# Designing a minibinder against a DUF7344 domain-containing protein

The target is a DUF7344 domain-containing protein from Haladaptatus halobius.

Target sequence: MDDKHLEPNDISIDTLITVLSNEHRRIILAYLLQENDPALLEELIDCIVREFQPDGEVRQNELRTFTALKLQHVHLPLMDDVGIIEYDTGLKTVEGMDAIELAKPYLEFVRQNNSK

Starting binder sequence: SERIKRRVKAFLESFEKTFSERIGGDSDVVKKLTNLARSIFEDLIKKGKSIDELLDVLDKKGDFYIDVAEDVEVKGKKFDDSYIDRFKEAFKDN

The predicted pose of the binder on its target:
Amino acid sequence: MDDKHLEPNDISIDTLITVLSNEHRRIILAYLLQENDPALLEELIDCIVREFQPDGEVRQNELRTFTALKLQHVHLPLMDDVGIIEYDTGLKTVEGMDAIELAKPYLEFVRQNNSK
Amino acid sequence: SERIKRRVKAFLESFEKTFSERIGGDSDVVKKLTNLARSIFEDLIKKGKSIDELLDVLDKKGDFYIDVAEDVEVKGKKFDDSYIDRFKEAFKDN
């Protein structure tokens, strides 16, 4: 788990399903796969907040703040731990690892069978 | 798991700092709300709740604080102890 020398394709199917079970994590992976790799943390926050389009500056600012904290403390560390991304907390950058390709067919399946 | 617990605690600490800075410094109300949220999450983790269940509660907490920010910053309401009672009511089933 803490050793990121594992081969990217060694992520278990259960782990991949766990990563893909949250919409924010799916948005992050899709963004990186659209040739936006590496990405700044701020770009990912913008991408997610854009999906919700809250009414008014105060609600938008608070959603942005809460999203930033969720990404920094929960989502990105979880995704980094399993080796699907590399999250550099100092540079605030996110890089897709080779394993990110494993998510691609599942992201397409979810898009086709869901209102996103 | 201990890793999930550590991350939720770090989130709560960062959120208290950020929200306190927005609403006016070291508010006693913010500290009480954060302590209540931490207690809820510690209990859910002890009960073995999944990461998805924890994230659902995190989202409810975020929605609550977004509503508080609108009340205070847009509607001019006072940020006071009434929000503690509102929090307890909103999360009594968690």

All structures and effects on binding described here are computed, and none has been checked by experiment.

## Leucine 58 to glutamate and glutamate 70 to glutamine

Problem: In the binder's third helix, Leu58 grazes target Phe66 and Val74, while Glu70 rests against target Arg59 in a salt bridge. What follows from adding one charge and removing another?

Solution: The pair is predicted to be harmful, so the starting design stays. No reliable binding arrangement emerges. A carboxylate near nonpolar residues, the loss of the salt bridge, or both could be responsible.

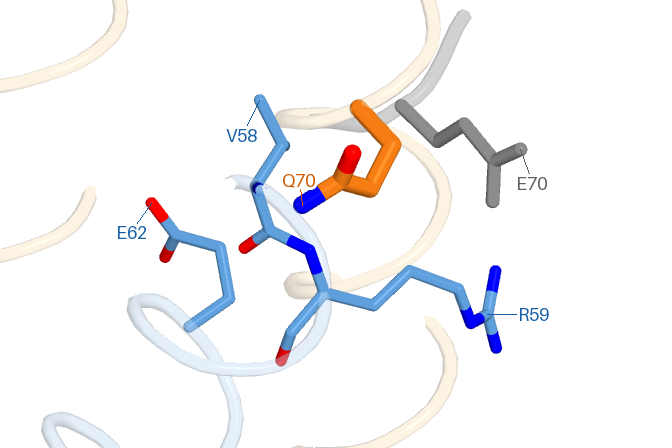
Glutamate 70 to glutamine is overlaid on the earlier pose, with the old side chain gray, the new one orange, and target Val58, Arg59 and Glu62 blue. Each close-up shows one of several predicted models, with close polar atoms joined by dashes; the text follows the consensus of the predictions, so the two can differ.

## Valine 74 to glutamine

Problem: Binder Val74 lies against target Val58. How does a longer, polar side chain fare here?

Solution: The replacement is predicted to be harmless, but brings no gain and is not kept. Gln74 only brushes target Val58, suggesting that close packing here matters little.

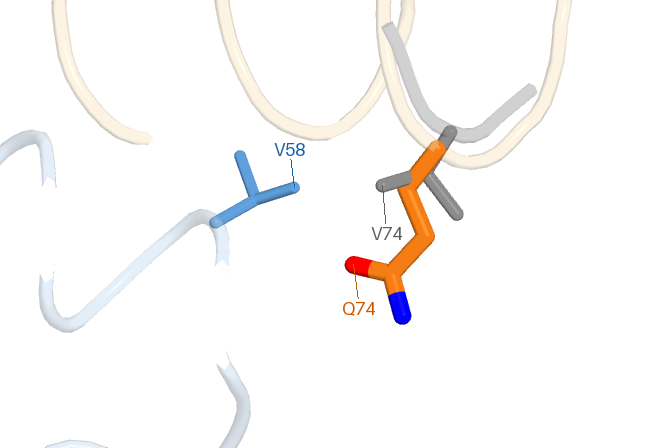
Valine 74 to glutamine is shown beside target Val58.

## Threonine 18 to phenylalanine

Problem: Thr18, in the binder's first helix, sits against target Thr65. What does an aromatic ring do in its place?

Solution: The modelled interface deteriorates sharply, and threonine stays. The binder can no longer be placed with confidence, perhaps because the ring is too large for the available space.

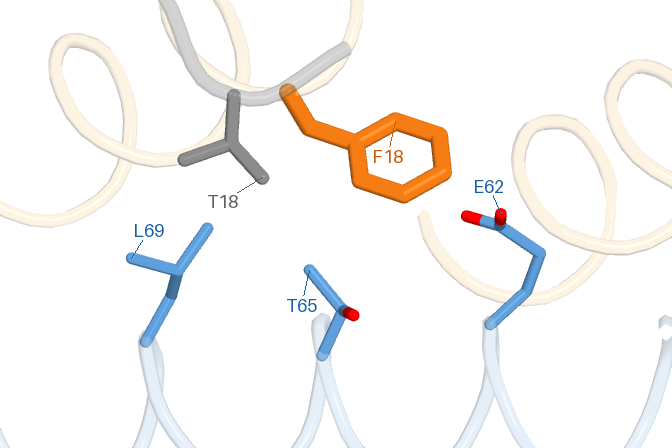
Threonine 18 to phenylalanine is overlaid on the earlier pose near target Glu62, Thr65 and Leu69.

## Arginine 22 to threonine

Problem: Arg22, in the binder's first helix, forms a salt bridge with target Glu62. What is the effect of a short, neutral residue?

Solution: This replacement is predicted to be harmful and is dropped. Its contacts are uncertain, but threonine cannot supply the positive charge that probably makes arginine useful here.

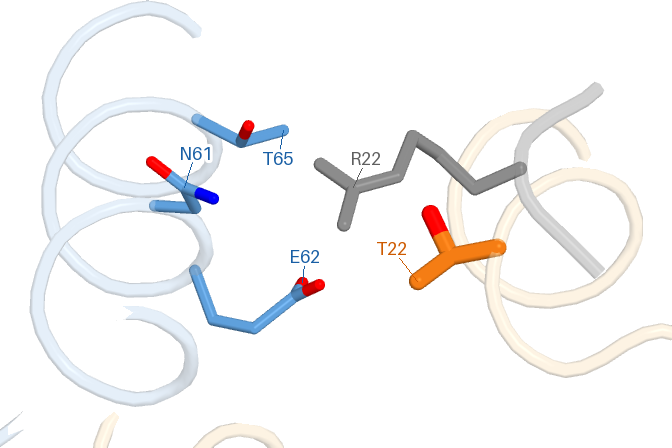
Arginine 22 to threonine appears with target Asn61, Glu62 and Thr65.

## Alanine 10 to leucine and leucine 58 to proline

Problem: Ala10, in the binder's first helix, lightly touches target His73, and binder Leu58 skims target Phe66 and Val74. How do leucine and proline compare?

Solution: The modelled interface deteriorates, leaving the starting design in place. There is no dependable pose to inspect. Proline may disrupt the third helix, although the extra bulk at position 10 could also contribute.

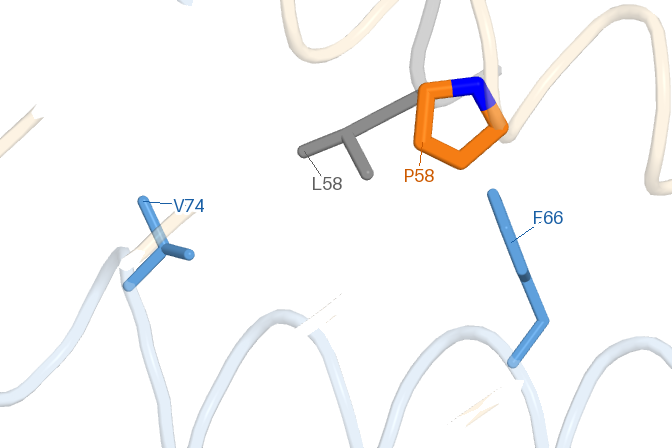
Leucine 58 to proline is shown with target Phe66 and Val74.

## Alanine 10 to glycine and phenylalanine 11 to leucine

Problem: Binder Ala10 grazes target His73, while its neighbour Phe11 presses against target Phe66, Leu69, Lys70 and His73. What happens when both shrink?

Solution: Together the replacements are predicted to be helpful, and this becomes the best design so far. Gly10 still grazes target His73, and Leu11 meets target Leu69, Lys70, His73 and Val74. Binder Tyr65 and Ile66 now contact target Phe66, and binder Phe15 reaches target Lys70, though binder Leu55 loses target His75. Less bulk may let the helices settle more snugly, but neither replacement can be credited alone.

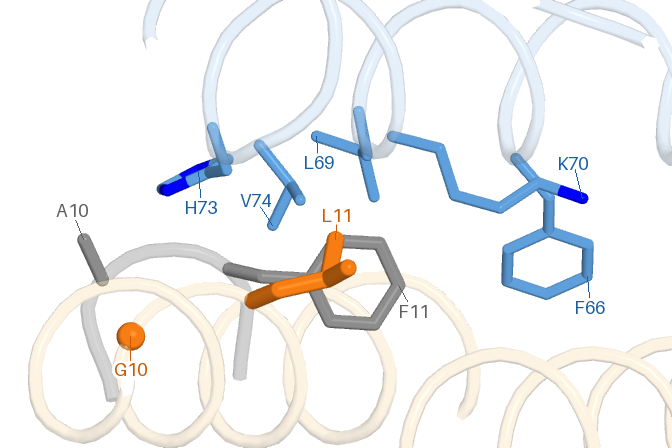
Phenylalanine 11 to leucine and alanine 10 to glycine appear with target Phe66, Leu69, Lys70, His73 and Val74.

## Arginine 7 to tryptophan, leucine 11 to isoleucine and leucine 55 to threonine

Problem: Binder Arg7 lies on target Pro77 and pairs with target Asp81. Binder Leu11 contacts target Leu69, Lys70, His73 and Val74, the last shared with Leu55 of the binder's third helix. How does this combination fare?

Solution: It is predicted to be very harmful and is discarded. No trustworthy pose is found. Tryptophan cannot form the salt bridge, and the two beta-branched residues may suit their helices less well than leucine.

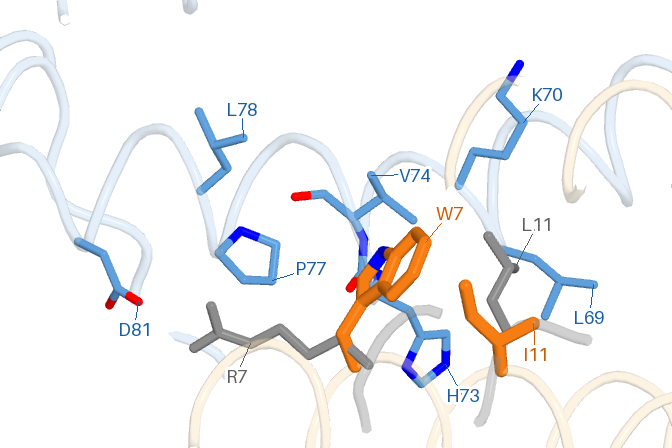
Arginine 7 to tryptophan and leucine 11 to isoleucine appear with target residues including His73, Val74, Pro77 and Asp81.

## Glycine 10 to asparagine, leucine 11 to histidine and aspartate 67 to glutamine

Problem: Binder Gly10 brushes target His73, binder Leu11 occupies the patch around target Leu69 and Val74, and binder Asp67 forms a salt bridge with target Arg59. What do these polar replacements do?

Solution: The modelled interface deteriorates greatly, so none is kept. The binder's placement is uncertain. Histidine may be too polar for the patch, and glutamine lacks the charge that complements target Arg59.

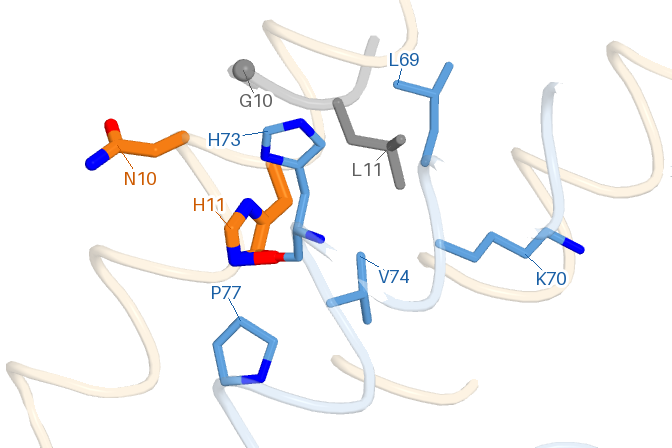
Leucine 11 to histidine and glycine 10 to asparagine are shown with target Leu69, Lys70, His73, Val74 and Pro77.

## Serine 14 to aspartate and leucine 55 to tyrosine

Problem: Binder Ser14 touches target Leu69 and His73, hydrogen bonding to the histidine, while binder Leu55 rests on target Val74. What comes of adding charge at one site and bulk at the other?

Solution: The pair is predicted to be strongly harmful and is set aside. Asp14 keeps the hydrogen bond but loses the packing, while Tyr55 spreads across target Val74, Pro77 and Leu78. Binder Asp59 gains a hydrogen bond to target Asn22, but binder Asp52 loses its bond to target Ser21, and binder Ile51 leaves target Val74. The new contacts may come at the cost of a poorer overall fit.

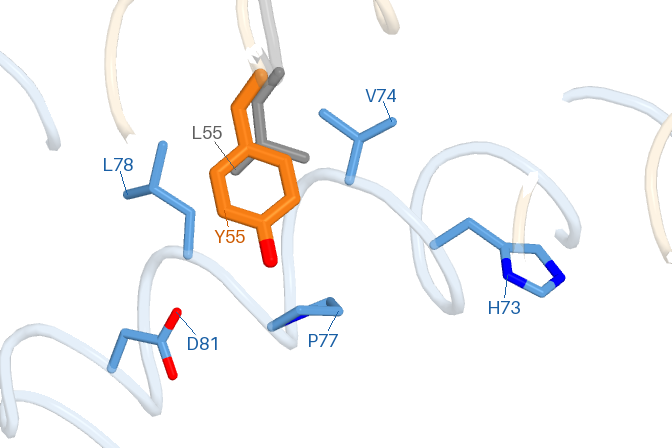
Leucine 55 to tyrosine is shown near target Val74, Pro77 and Leu78, with the old binder overlaid on the new pose.

## Phenylalanine 15 to methionine, glycine 62 to glutamate and alanine 69 to isoleucine

Problem: Binder Phe15 contacts target Phe66, Leu69 and Lys70. On the binder's third helix, Gly62 scarcely reaches target Phe66, and Ala69 touches target Glu62. What results from trading the ring for a flexible chain and enlarging both small residues?

Solution: The modelled interface improves greatly, and all three replacements are carried forward. Binder Glu62 lies against target Phe66 and forms a salt bridge with target Lys70. Met15 retains only target Phe66, and Ile69 still touches target Glu62. The new charge pair and the removal of a flexible glycine from a helix are plausible reasons, though this design cannot separate the contributions.

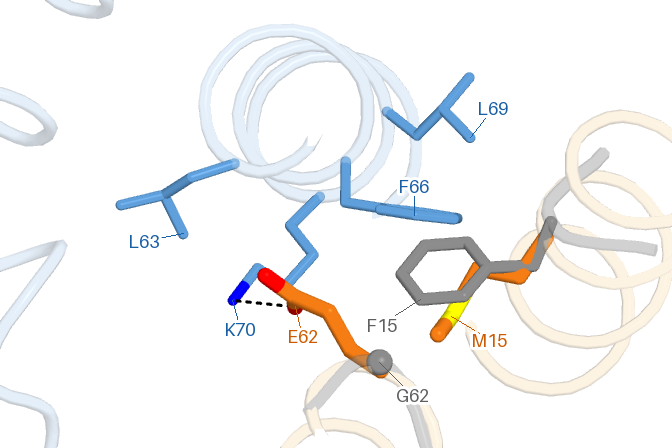
Phenylalanine 15 to methionine and glycine 62 to glutamate appear with target Leu63, Phe66, Leu69 and Lys70.

## Arginine 7 to threonine

Problem: Binder Arg7 now runs alongside target His73 and Pro77 and makes a salt bridge with target Asp81. How does threonine compare?

Solution: Threonine is predicted to be harmful, so arginine stays. Thr7 touches target Val74 instead of those partners. Binder Met15 gains target Lys70, but binder Leu11 and Ser14 lose their packing against target Val74 and His73, respectively. Arginine's combination of reach and charge probably matters.

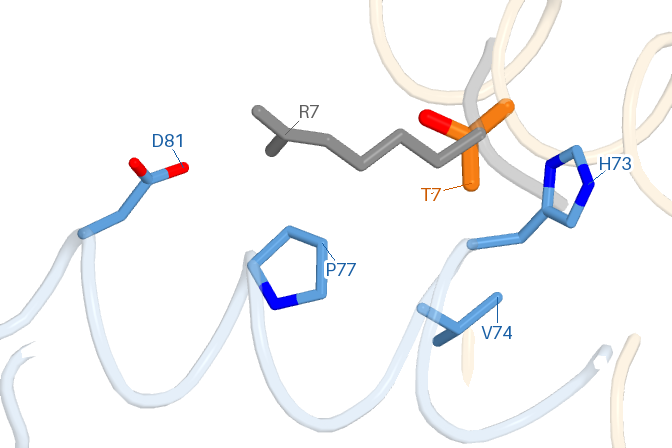
Arginine 7 to threonine is shown with target His73, Val74, Pro77 and Asp81.

## Leucine 55 to glutamate

Problem: Binder Leu55 makes a nonpolar contact with target Val74. What happens when it becomes acidic?

Solution: The modelled interface fares about the same, and leucine is retained. Glu55 hydrogen bonds to target Asn22 and forms a salt bridge with target Arg25, while binder Asp52 loses its own bridge to that arginine. Gains and losses appear to cancel.

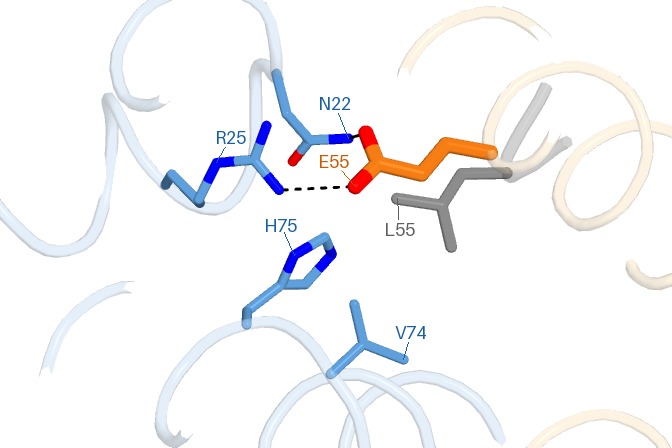
Leucine 55 to glutamate appears with target Asn22, Arg25, Val74 and His75.

## Arginine 7 to lysine and methionine 15 to glutamate

Problem: Binder Arg7 engages target His73, Pro77 and Asp81, and binder Met15 leans on target Phe66. What follows from keeping the positive charge at one site and introducing a negative charge at the other?

Solution: The combination is predicted to be very harmful and is rejected. No convincing pose remains. Burying a carboxylate against target Phe66 may be costly, and lysine may not reproduce arginine's geometry.

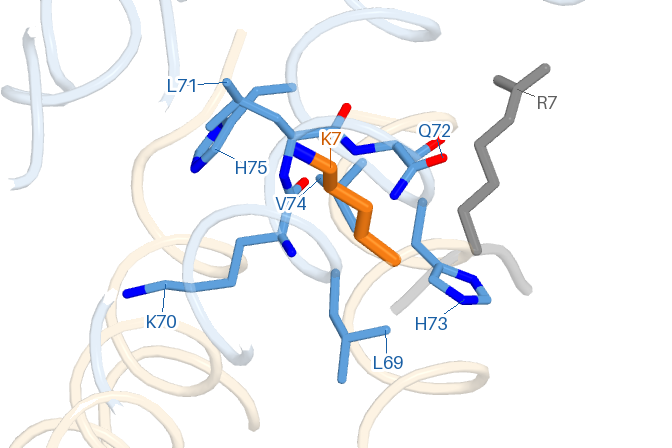
Arginine 7 to lysine is overlaid on the earlier pose, with target Leu69 through His75.

## Arginine 7 to phenylalanine and isoleucine 66 to leucine

Problem: Binder Arg7 touches target His73 and Pro77 and pairs with target Asp81. Binder Ile66 nestles among target Arg59, Glu62, Leu63 and Phe66. What do a ring and a differently branched chain do?

Solution: The modelled interface deteriorates markedly, and neither is adopted. Phe7 contacts target Val74 and Pro77 without a salt bridge, while Leu66 keeps only target Glu62 and Phe66. Binder Thr18 and Glu70 also lose packing against target Phe66 and Arg59, respectively. Losses along both helices probably add up.

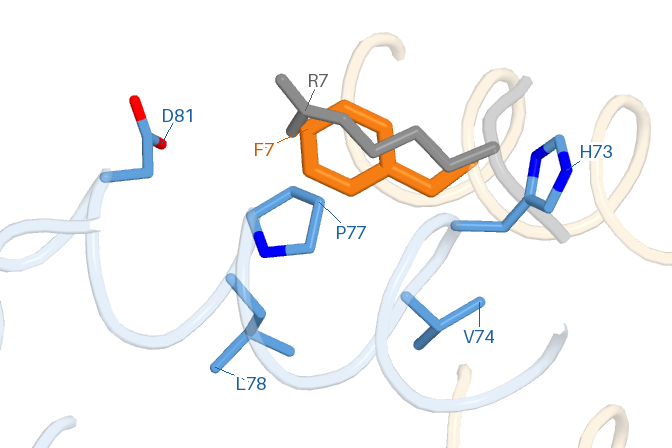
Arginine 7 to phenylalanine is shown with target His73, Val74, Pro77, Leu78 and Asp81.

## Leucine 11 to methionine, methionine 15 to isoleucine and glutamate 62 to glycine

Problem: Binder Leu11 contacts target Leu69, Lys70, His73 and Val74. Binder Met15 and Glu62 both touch target Phe66, and the glutamate also pairs with target Lys70. How does the design respond to these replacements?

Solution: They are predicted to be highly harmful, so the best design so far is unchanged. Met11 and Ile15 keep their predecessors' partners, whereas Gly62 loses the salt bridge and hardly reaches target Phe66. This points to the glutamate's importance without isolating it.

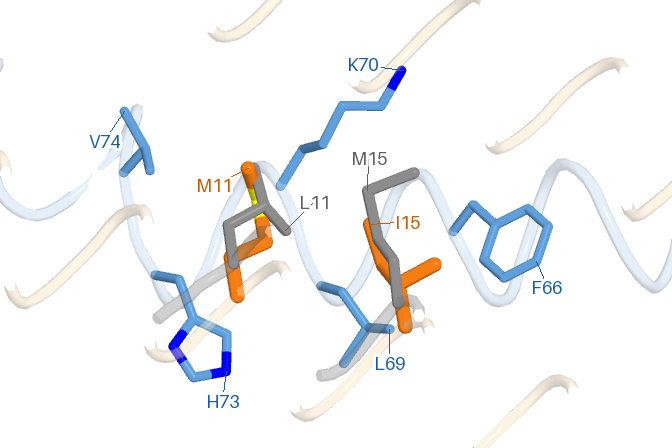
Leucine 11 to methionine and methionine 15 to isoleucine appear with target Phe66, Leu69, Lys70, His73 and Val74.

## Isoleucine 4 to arginine, glycine 10 to leucine and arginine 22 to tyrosine

Problem: In the binder's first helix, Ile4 has no consistent target contact, Gly10 grazes target His73, and Arg22 lies against target Glu62 in a salt bridge. What is the combined effect of replacing them?

Solution: The modelled interface deteriorates, and the design is dropped. Arg4 only skims target Leu78, Asp81 and Val82, as Leu10 does target His73. Tyr22 touches target Glu62 and hydrogen bonds to target Thr65, but makes no salt bridge. Binder Glu70 loses its bridge to target Arg59, and binder Ser14 its packing against target His73. The lost charge pairs may outweigh the gains.

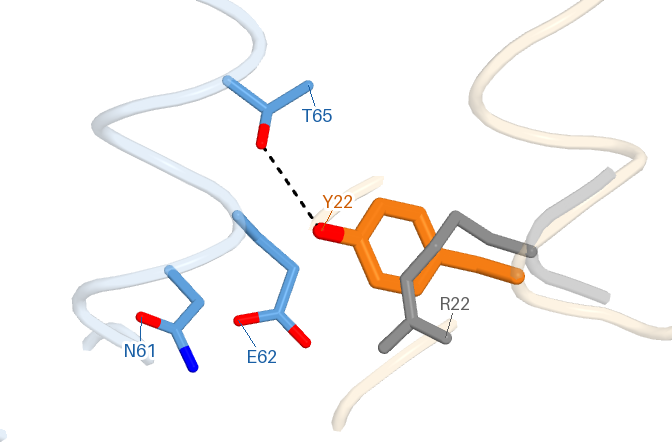
Arginine 22 to tyrosine is shown with target Asn61, Glu62 and Thr65.

## Aspartate 59 to glutamate

Problem: Asp59, in the binder's third helix, forms a salt bridge with target Lys70. What does a longer acid change?

Solution: Lengthening it is predicted to be harmless, with no clear benefit, so aspartate stays. Glu59 keeps the bridge and adds packing against the same lysine, suggesting that charge matters more than length here.

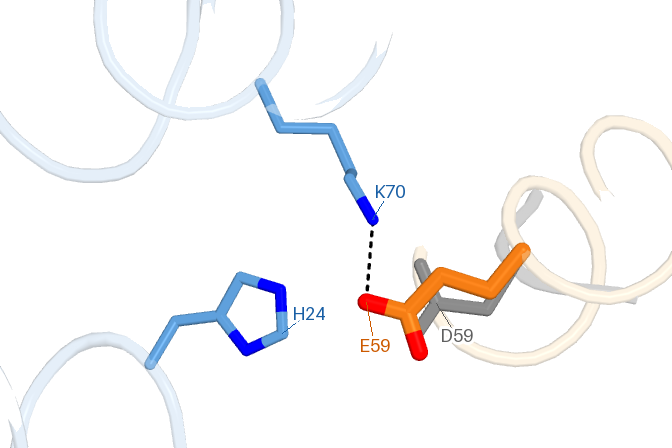
Aspartate 59 to glutamate appears with target His24 and Lys70.

## Arginine 22 to asparagine and isoleucine 69 to arginine

Problem: Binder Arg22 and Ile69 both contact target Glu62, with the arginine forming a salt bridge. What happens when the positive charge moves from the first helix to the third?

Solution: The move is predicted to be severely harmful and is not kept. With no reliable pose, the cause is uncertain. Asparagine gives up the bridge, and Arg69 may be crowded or repelled by target Arg59.

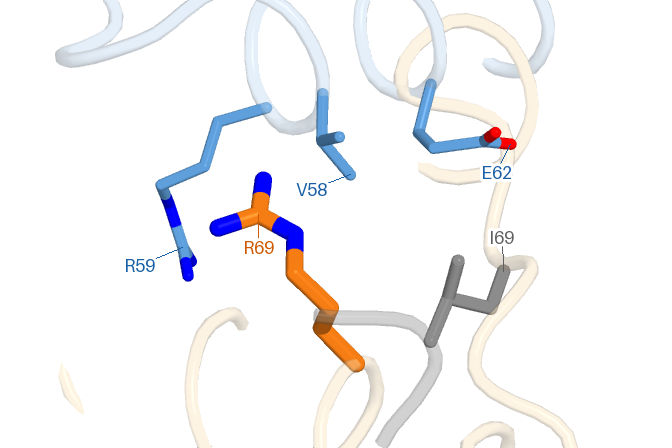
Isoleucine 69 to arginine is overlaid on the earlier pose beside target Val58, Arg59 and Glu62.

## Glutamate 73 to lysine

Problem: Glu73, in the binder's third helix, has no persistent target contact, although in the starting design it lies near the like-charged target Glu62. What does reversing its charge do?

Solution: The modelled interface improves, and lysine is kept. Lys73 has no persistent contact either, though binder Arg22 gains a hydrogen bond to target Thr65. Direct contacts at position 73 do not explain the gain; reduced repulsion from target Glu62 is one possibility.

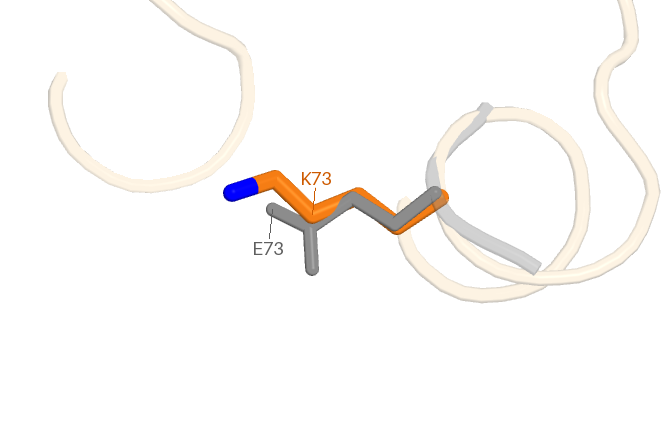
Glutamate 73 to lysine is shown with no target residue near enough to draw.

## The final design

The best design overall has this sequence: SERIKRRVKGLLESMEKTFSERIGGDSDVVKKLTNLARSIFEDLIKKGKSIDELLDVLDKKEDFYIDVIEDVKVKGKKFDDSYIDRFKEAFKDN

It carries alanine 10 to glycine, phenylalanine 11 to leucine, phenylalanine 15 to methionine, glycine 62 to glutamate, alanine 69 to isoleucine and glutamate 73 to lysine. Its interface is modelled with confidence and is predicted to be far better than that of the starting design.

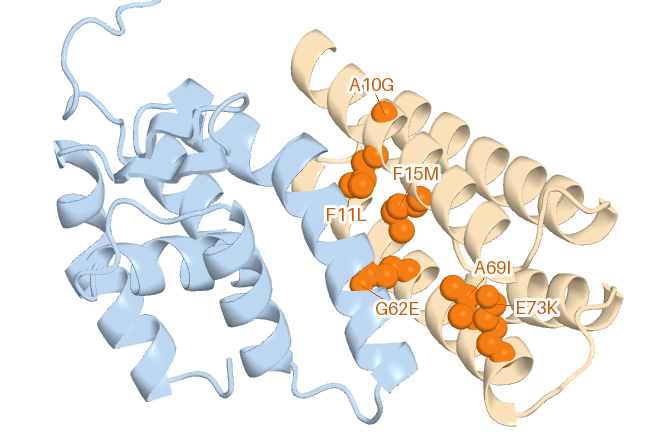
The final complex shows the target in pale blue and the binder in pale orange, with side chains that differ from the start as orange spheres.

## What this target wants from a binder

The predictions favor a nonpolar centre, supplied by the binder's first and third helices and bordered by complementary charges. Binder Leu11 fits among target Leu69, Lys70, His73 and Val74, while binder Met15, Thr18 and Ile66 gather around target Phe66. Small residues at binder positions 10 and 14 accompany this packing, with Ser14 hydrogen bonding to target His73. Most of these preferences come from combined replacements, so individual contributions remain uncertain.

Around the centre, the models favor binder Arg7 opposite target Asp81 and binder Arg22 opposite target Glu62; every design replacing either arginine fares worse. Acids at binder positions 59 and 62 complement target Lys70, and those at 67 and 70 complement target Arg59. Lysine is preferred to glutamate at binder position 73. The binder tolerates glutamate at 55 or 59 and glutamine at 74.

The predictions argue against giving up those arginines or putting a bulky ring at binder position 18. More tentatively, they disfavor histidine at 11, an acid at 15, proline or glutamate at 58, glycine at 62 and arginine at 69 of the binder.